# Reading a minibinder interface on CdiI, substitution by substitution

The target is a CdiI immunity protein domain-containing protein from Enterobacterales, and the starting design is a 74-residue minibinder.

Target sequence: MKDINVFGLDSLIALYFGQNYDLFGSGESVEAQIDAWIADTPPALRHGLIGDIDQFTEESDNLEEDFENRYGAEFSTELWDTTPVDFLSLLKKKVTSSLS

Starting design: SAKEFIKSIVISRVHDVLLMAEKAKEEKGDDKEDDKIFRALYAALYLLTSILNDAADLIRDEDGDDGRRRRRRR

Here is the predicted structure of the unmutated complex.
Amino acid sequence: MKDINVFGLDSLIALYFGQNYDLFGSGESVEAQIDAWIADTPPALRHGLIGDIDQFTEESDNLEEDFENRYGAEFSTELWDTTPVDFLSLLKKKVTSSLS
Amino acid sequence: SAKEFIKSIVISRVHDVLLMAEKAKEEKGDDKEDDKIFRALYAALYLLTSILNDAADLIRDEDGDDGRRRRRRR
Repeated sequence: MKDINVFGLDSLIALYFGQNYDLFGSGESVEAQIDAWIADTPPALRHGLIGDIDQFTEESDNLEEDFENRYGAEFSTELWDTTPVDFLSLLKKKVTSSLS
Repeated sequence: SAKEFIKSIVISRVHDVLLMAEKAKEEKGDDKEDDKIFRALYAALYLLTSILNDAADLIRDEDGDDGRRRRRRR
């Protein structure tokens, strides 16, 4: 995978799904953390996140492997009852809907 | 509260970094200058995350609530 700049995605995962996720959302579910991020984040940066997801997906040859390599040390999708593919799909869907 | 204050500071500074990153993507420059800008922005994000982790640990020690972090931390 190429070296890419996806600051919105990196920060969302580090804050809302990382070591201190419970400072940023309830921790009840992936959906709850995404909702918290949306409530905290102005529309311009929500658009930026959608672009970051698209770039990550487009540049990835193996999405599961590339996601785990980049985020696996701080974010276990298994512990959140999801997968990298399902997580990115849900994230993009919810953030896109918040801009409609 | 200390938790709300730390969250507010971290979120505000992270949003500043994200806005700078979006502007840097939109502006044309040479590859060397673009690389330096993005490296500086990543360093800022890393520093903000480190500050968050240290401050959150201090807050948790005062509250003694390590055990309430459910199966998400197993």

The binder lays two helices across the target and ends in an arginine-rich tail. The first helix runs from the target's Leu23 and Phe24, past Leu15 and Leu45, to Asn5 and Asp52. The second travels back from the target's Phe7 to Asn20 and Asp22, and the tail continues toward Gly27.

All structures and outcomes here come from comparing computer predictions, not from measurement. Each round tests a variant against the current lead, the best design so far.

## The polar contacts around Asp40 and Asp22

Round one combines K7Y and R69L. The binder's Lys7 rests against the target's Phe24 and forms a salt bridge with Asp40, while its Arg69 bonds to the target's Gln19 backbone and pairs with Asp22. With both substitutions in place, predicted binding is far weaker than for the starting design. The variant has no reliable placement on the target. Removing two positive charges from an acidic surface is a plausible cause.

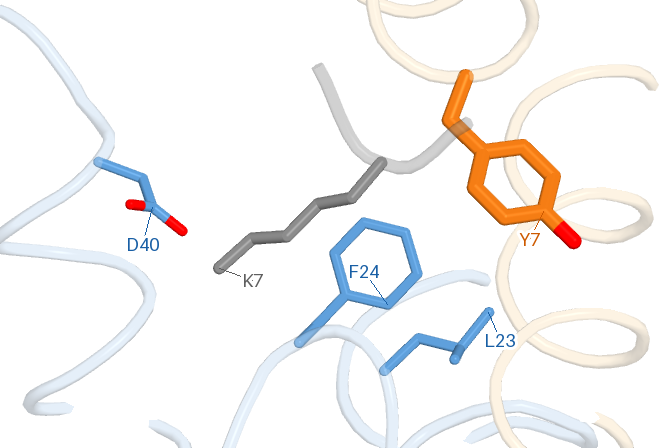
K7Y overlaid on the earlier pose near the target's Leu23, Phe24 and Asp40, with the old side chain gray, the new one orange and target residues blue. These views use one predicted model apiece and draw its polar contacts as dashes; the discussion ignores those that don't recur across predictions.

Round two tries E22V and R60A. The binder's Glu22 sits near a like charge, the target's Asp52, and its Arg60 bonds to the target's Asn20 and Asp22. The pair is predicted to weaken binding greatly. Val22 only grazes the target's Leu45, and Ala60 makes no lasting contact. Any relief from charge repulsion seems outweighed, perhaps by the loss of the arginine's bonds.

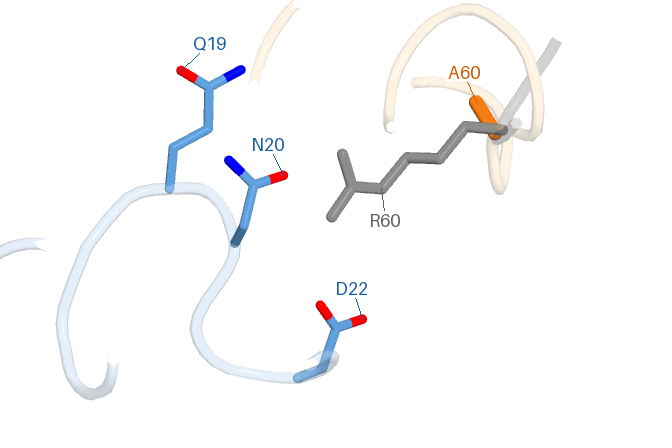
R60A beside the target's Gln19, Asn20 and Asp22.

Round three models N53L, replacing an asparagine that touches the target's Gln19 and hydrogen bonds to Asn20. It appears to impair predicted binding. Leu53 meets the target's Asn20 and Leu23, and the binder shifts, losing contacts at its Val14, Ala21 and Lys25. Leucine is similar in size but cannot hydrogen bond through its side chain, which may matter for holding the pose.

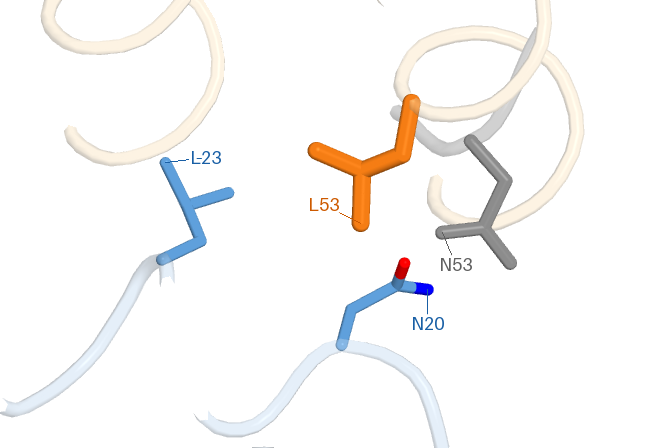
N53L near the target's Asn20 and Leu23, with the old binder overlaid on the new pose.

Round four returns to the lysine beside the target's Phe24 and Asp40, this time with K7I alone. Computed binding is far weaker than for the current lead, and again no dependable pose emerges. Lysine offers a flexible carbon chain for the ring and a charged tip for the acid. Neither isoleucine nor tyrosine supplies that combination, which could explain both results.

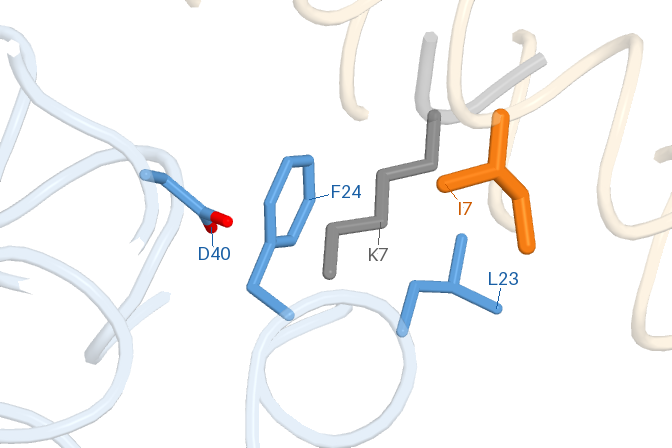
K7I overlaid on the earlier pose near the target's Leu23, Phe24 and Asp40.

## The surface around Phe7 and Asn5

Round five pairs V14A with Y42L. The binder's Val14 lies against the target's Leu15, and its Tyr42 against Phe7. Together the substitutions are expected to weaken binding. Leu42 still reaches Phe7, but Ala14 only brushes the target's Ser11 and Leu15, and the binder's Lys25 loses its backbone bond to Asn5. Two smaller side chains probably fill the interface less well.

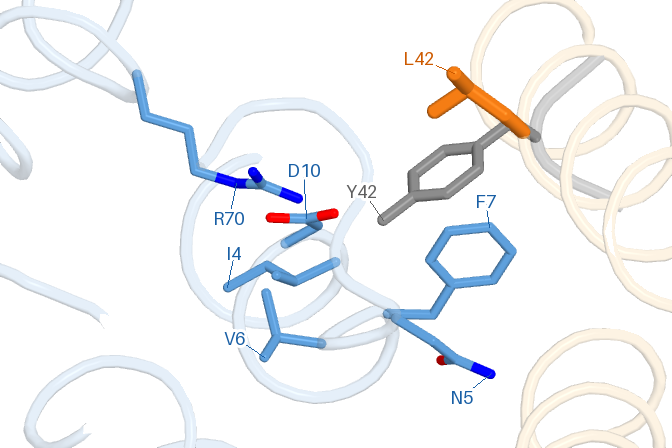
Y42L among the target's Asn5, Val6, Phe7 and Asp10.

Round six tests K25H. This lysine hydrogen bonds to the target's Asn5 backbone and forms a salt bridge with Asp52. In the model, the substitution severely impairs binding. His25 holds no persistent contact, and the binder's Val14 and Ala21 lose theirs too. Histidine is shorter and mostly uncharged, so it likely cannot tie these two parts of the target together.

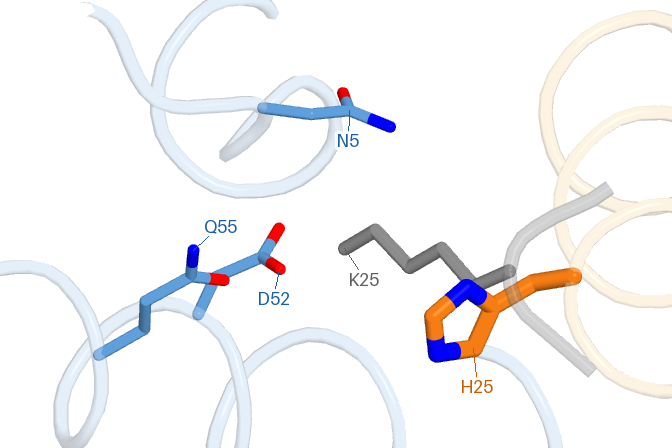
K25H near the target's Asn5, Asp52 and Gln55.

## The second helix and the tail

Round seven brings F38I and R72N. The binder's Phe38 covers the target's Asn5 and Phe7, while its Arg72 skims Leu79. With these in place, predicted binding is weaker than for the current lead. Ile38 keeps only Phe7, and Asn72 makes glancing contacts with the target's Gly18, Gln19, Tyr21 and Leu79. The tail's backbone bonds also rearrange, so either site could be responsible.

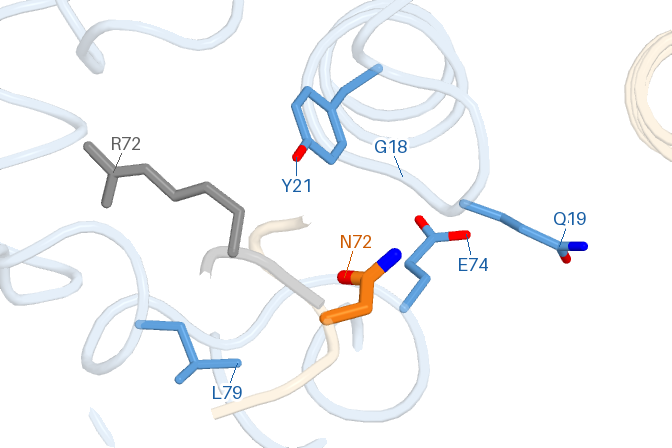
R72N near the target's Gly18, Gln19, Tyr21 and Leu79, with the old binder overlaid on the new pose.

Round eight combines A56G and R74L. The binder's Ala56 sits against the target's Asn20, and its Arg74 is just within reach of Leu79. The combination weakens computed binding. Leu74 finds the target's Ala73, Glu74 and Ser76, but Gly56 hardly meets Asn20, and some packing around the target's Phe7 disappears. Glycine tends to loosen helices, and the tail gives up a positive charge; both may contribute.

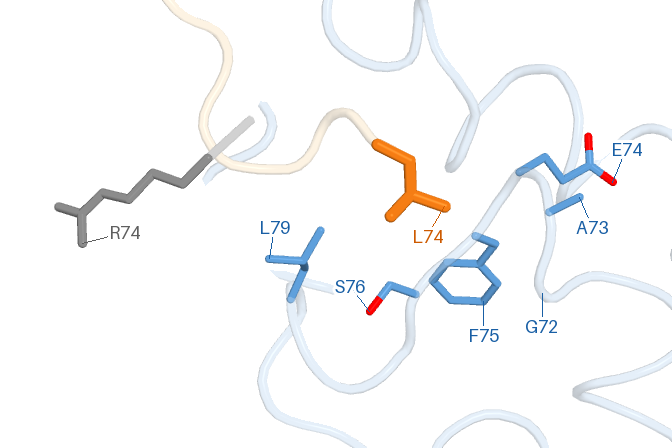
R74L near the target's Ala73, Glu74, Ser76 and Leu79, with the old binder overlaid on the new pose.

Round nine models E62L, at a glutamate on the second helix that has no regular contact with the target. It appears to enhance predicted binding, and this variant becomes the current lead. Leu62 stays clear of the target too, so contacts do not explain the gain. One possibility is that shedding a negative charge suits an acidic partner.

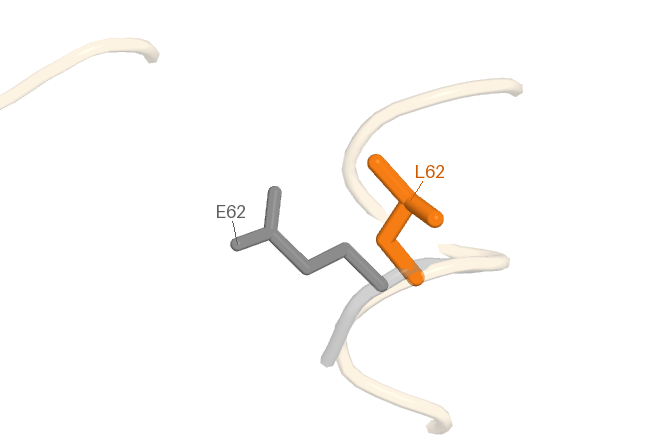
E62L, with no target residue close enough to be drawn.

Round ten adds Y42I and N53L. In the current lead, Tyr42 touches the target's Asn5 and Phe7 and hydrogen bonds to its Val6 backbone, Asp10 and Arg70. The binder's Asn53 still meets Gln19 and Asn20. With both replaced, binding is expected to be weaker. Ile42 retains only Phe7, while Leu53 lies against Asn20 and Leu23. The pose shifts as it did with N53L alone, suggesting a shared cause, though the tyrosine's lost bonds may add to it.

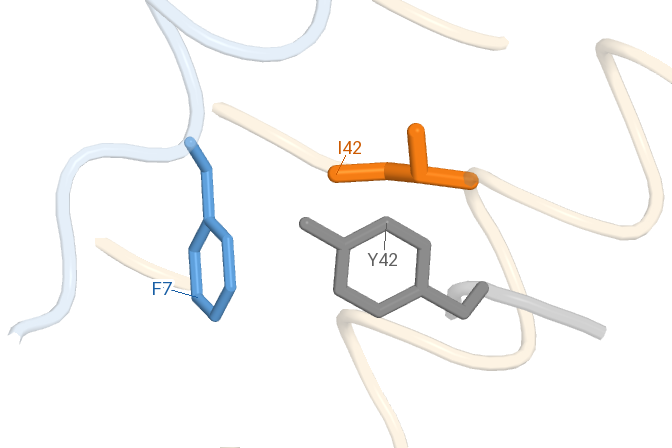
Y42I beside the target's Phe7, with the old binder overlaid on the new pose.

## Leu45 and the patch around Tyr21

Round eleven tries H15I and R69Y. The binder's His15 leans on the target's Leu45, and its Arg69 now bonds through its backbone to Tyr21. The pair is predicted to weaken binding. Ile15 reaches both Pro42 and Leu45 on the target, but Tyr69 disengages, and the binder's Ala56 and Asp57 lose their contacts with Asn20 and Gln19. Loosening near the tail may outweigh the added packing.

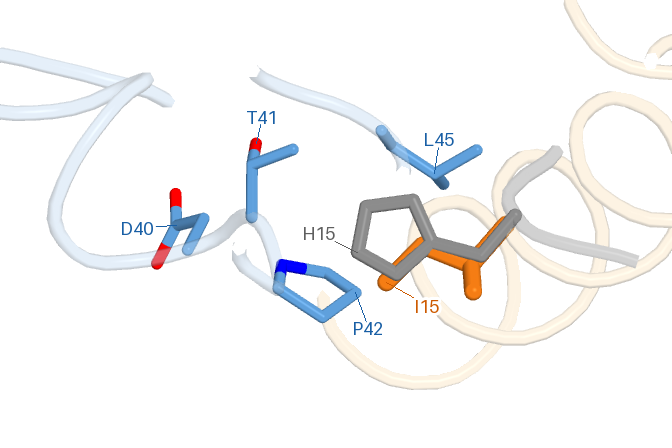
H15I near the target's Asp40, Thr41, Pro42 and Leu45.

Round twelve brings A24T and R72Y. The binder's Ala24 has no consistent target contact. Its Arg72 now lies against the target's Tyr21 and Trp80 and bonds to the backbones of Gly27, Glu28 and Leu79. The modeled changes appear to enhance binding, and both join E62L in the current lead.

Thr24 remains out of contact, while Tyr72 settles against the target's Gly18, Gln19, Tyr21 and Glu74. The binder's Arg69 and Arg71 gain contacts with Tyr21 as well. A broad ring may help organize the tail, although neither substitution is tested alone.

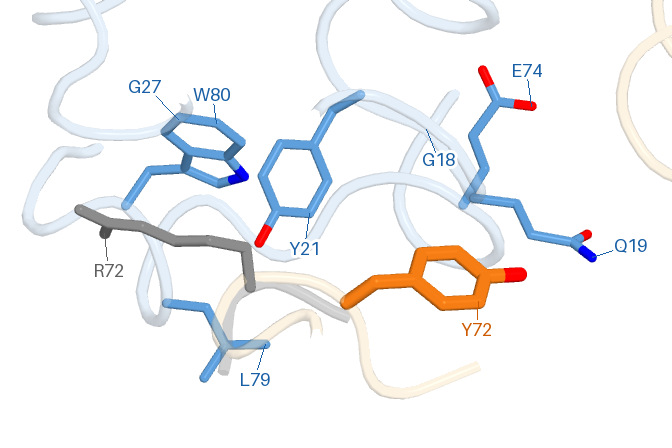
R72Y among the target's Gly18, Gln19, Tyr21, Glu74 and Trp80.

## Along the helices, from Phe7 to Asp22

Round thirteen tests V17L, where the binder's valine just grazes the target's Phe7. With leucine in place, predicted binding is about the same, and the current lead stays. Leu17 makes fuller contact with the ring, but the binder's Phe38 loses its own. This looks like one contact traded for another.

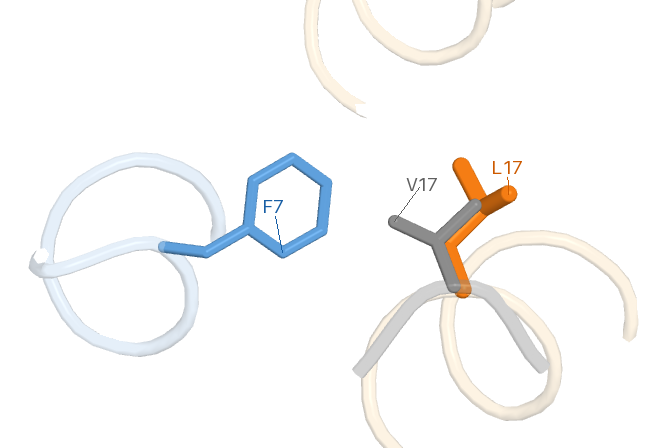
V17L beside the target's Phe7.

Round fourteen makes R60F, replacing the arginine that bonds to the target's Asn20 and Asp22. It weakens computed binding sharply. Phe60 turns to the target's Leu23, the pose shifts, and the binder's Ala56 and Asp57 lose their contacts. Read alongside the alanine variant, this suggests that the site needs charge and hydrogen bonding, which bulk cannot replace.

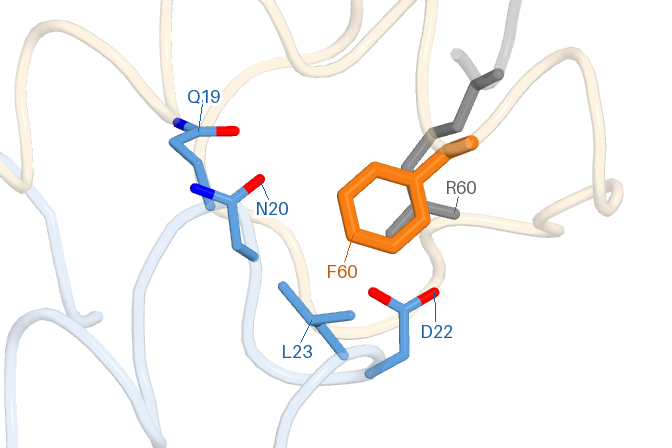
R60F near the target's Gln19, Asn20, Asp22 and Leu23.

Round fifteen models L45R, at the binder leucine that touches the target's Ser11. It appears to leave predicted binding essentially unaffected and is not kept. Arg45 spans the target's Phe7, Asp10 and Ser11, but forms no salt bridge. Its extra reach may be offset by losses elsewhere, including the bond from the binder's Lys25 to Asn5.

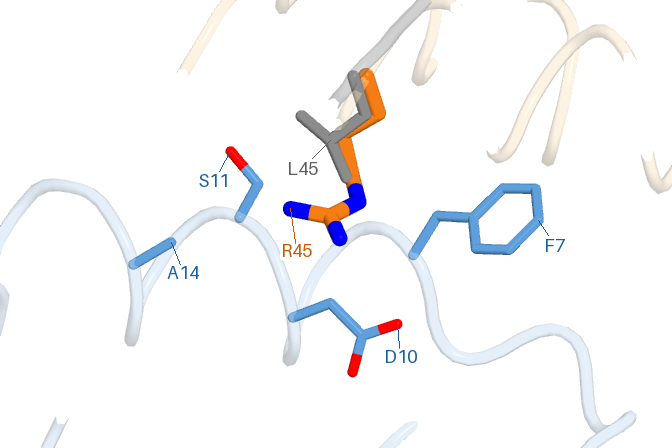
L45R near the target's Phe7, Asp10, Ser11 and Ala14.

Round sixteen tries I11L, changing an isoleucine that contacts the target's Phe24 and Asp40. Binding is expected to be about the same as for the current lead, which stands. Leu11 keeps Asp40 but lets go of Phe24. The binder's Lys7 and Leu52 also cover that ring, perhaps making the loss tolerable.

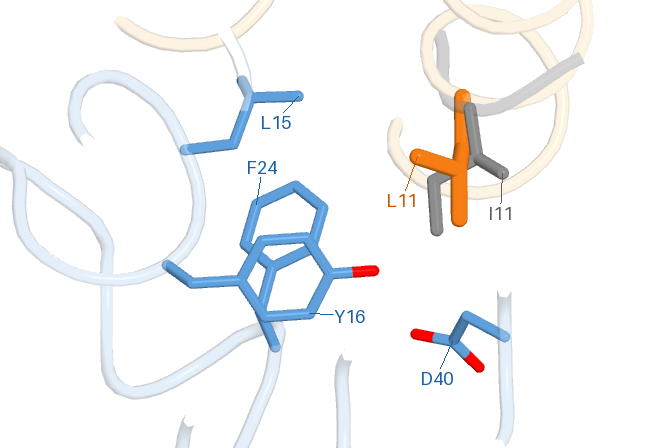
I11L among the target's Leu15, Tyr16, Phe24 and Asp40.

## The two ends of the interface

Round seventeen pairs A21V and F38L. Both original binder residues touch the target's Phe7, and Phe38 also reaches Asn5. The substitutions have no clear effect on predicted binding and are not carried forward. Val21 and Leu38 both keep Phe7, while the binder's Leu45 takes over a contact with it from Leu41. The ring seems to accept several hydrophobic arrangements.

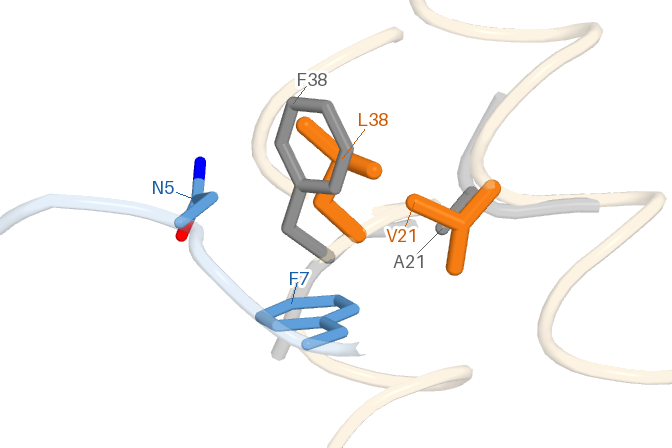
F38L and A21V near the target's Asn5 and Phe7.

Round eighteen combines A56R and Y72E. The binder's Ala56 contacts the target's Asn20, and its Tyr72 lies across Gly18, Gln19, Tyr21 and Glu74. In the model, these changes severely impair binding, so the current lead holds. Arg56 gains a salt bridge with the target's Asp22, but Glu72 falls out of contact. Replacing a ring with an acid near the target's Glu74 is a likely cost, though the bulky arginine may share the blame.

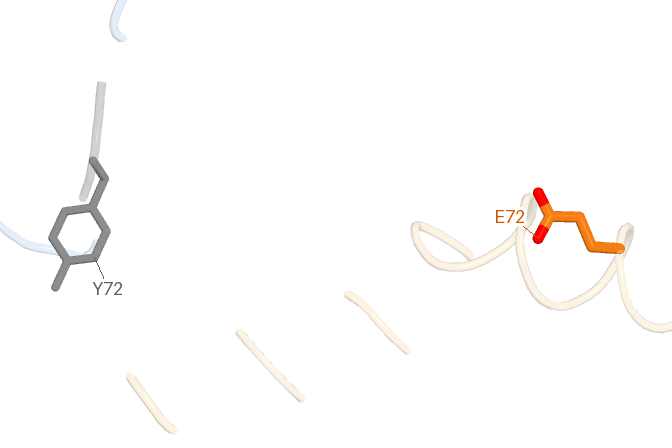
Y72E with the old binder overlaid on the new pose and no target residue close enough to be drawn.

## What this target wants

The best design overall comes from round twelve and carries A24T, E62L and R72Y. It is predicted to bind better than the start, with a confidently modeled interface.

Final design: SAKEFIKSIVISRVHDVLLMAEKTKEEKGDDKEDDKIFRALYAALYLLTSILNDAADLIRDLDGDDGRRRRYRR

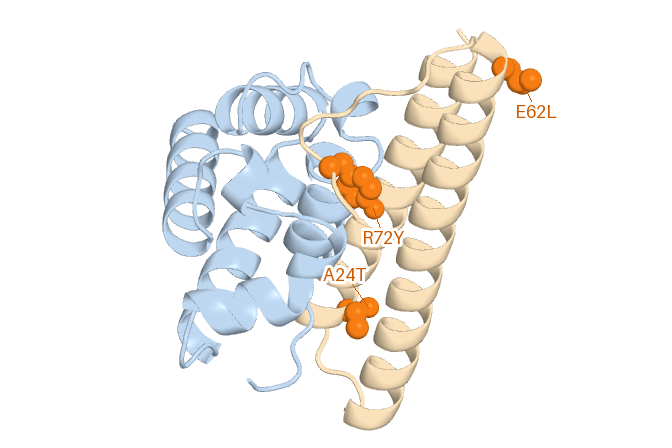
The final complex, with the target pale blue, the binder pale orange and the side chains that differ from the start as orange spheres.

The predictions favor long, positively charged side chains at three binder positions: Lys7 by the target's Leu23 and Phe24, Lys25 between Asn5 and Asp52, and Arg60 at Asn20 and Asp22. They also favor Asn53 as a hydrogen-bonding partner for the target's Asn20. Hydrophobic replacements at positions 7, 53 and 60, or histidine at 25, are the clearest things to avoid.

Packing allows more freedom. Binder positions 17, 21 and 38 accept some hydrophobic swaps around the target's Phe7, position 11 takes leucine, and position 45 tolerates arginine, all without a predicted gain. Paired substitutions give more tentative support to keeping Val14, Tyr42 and Ala56.

Toward the tail, the predictions favor leucine over glutamate at binder position 62. With less certainty, they favor retaining Arg69 and placing tyrosine at 72, alongside Thr24, while avoiding an acid at 72, next to the target's Tyr21 and Glu74.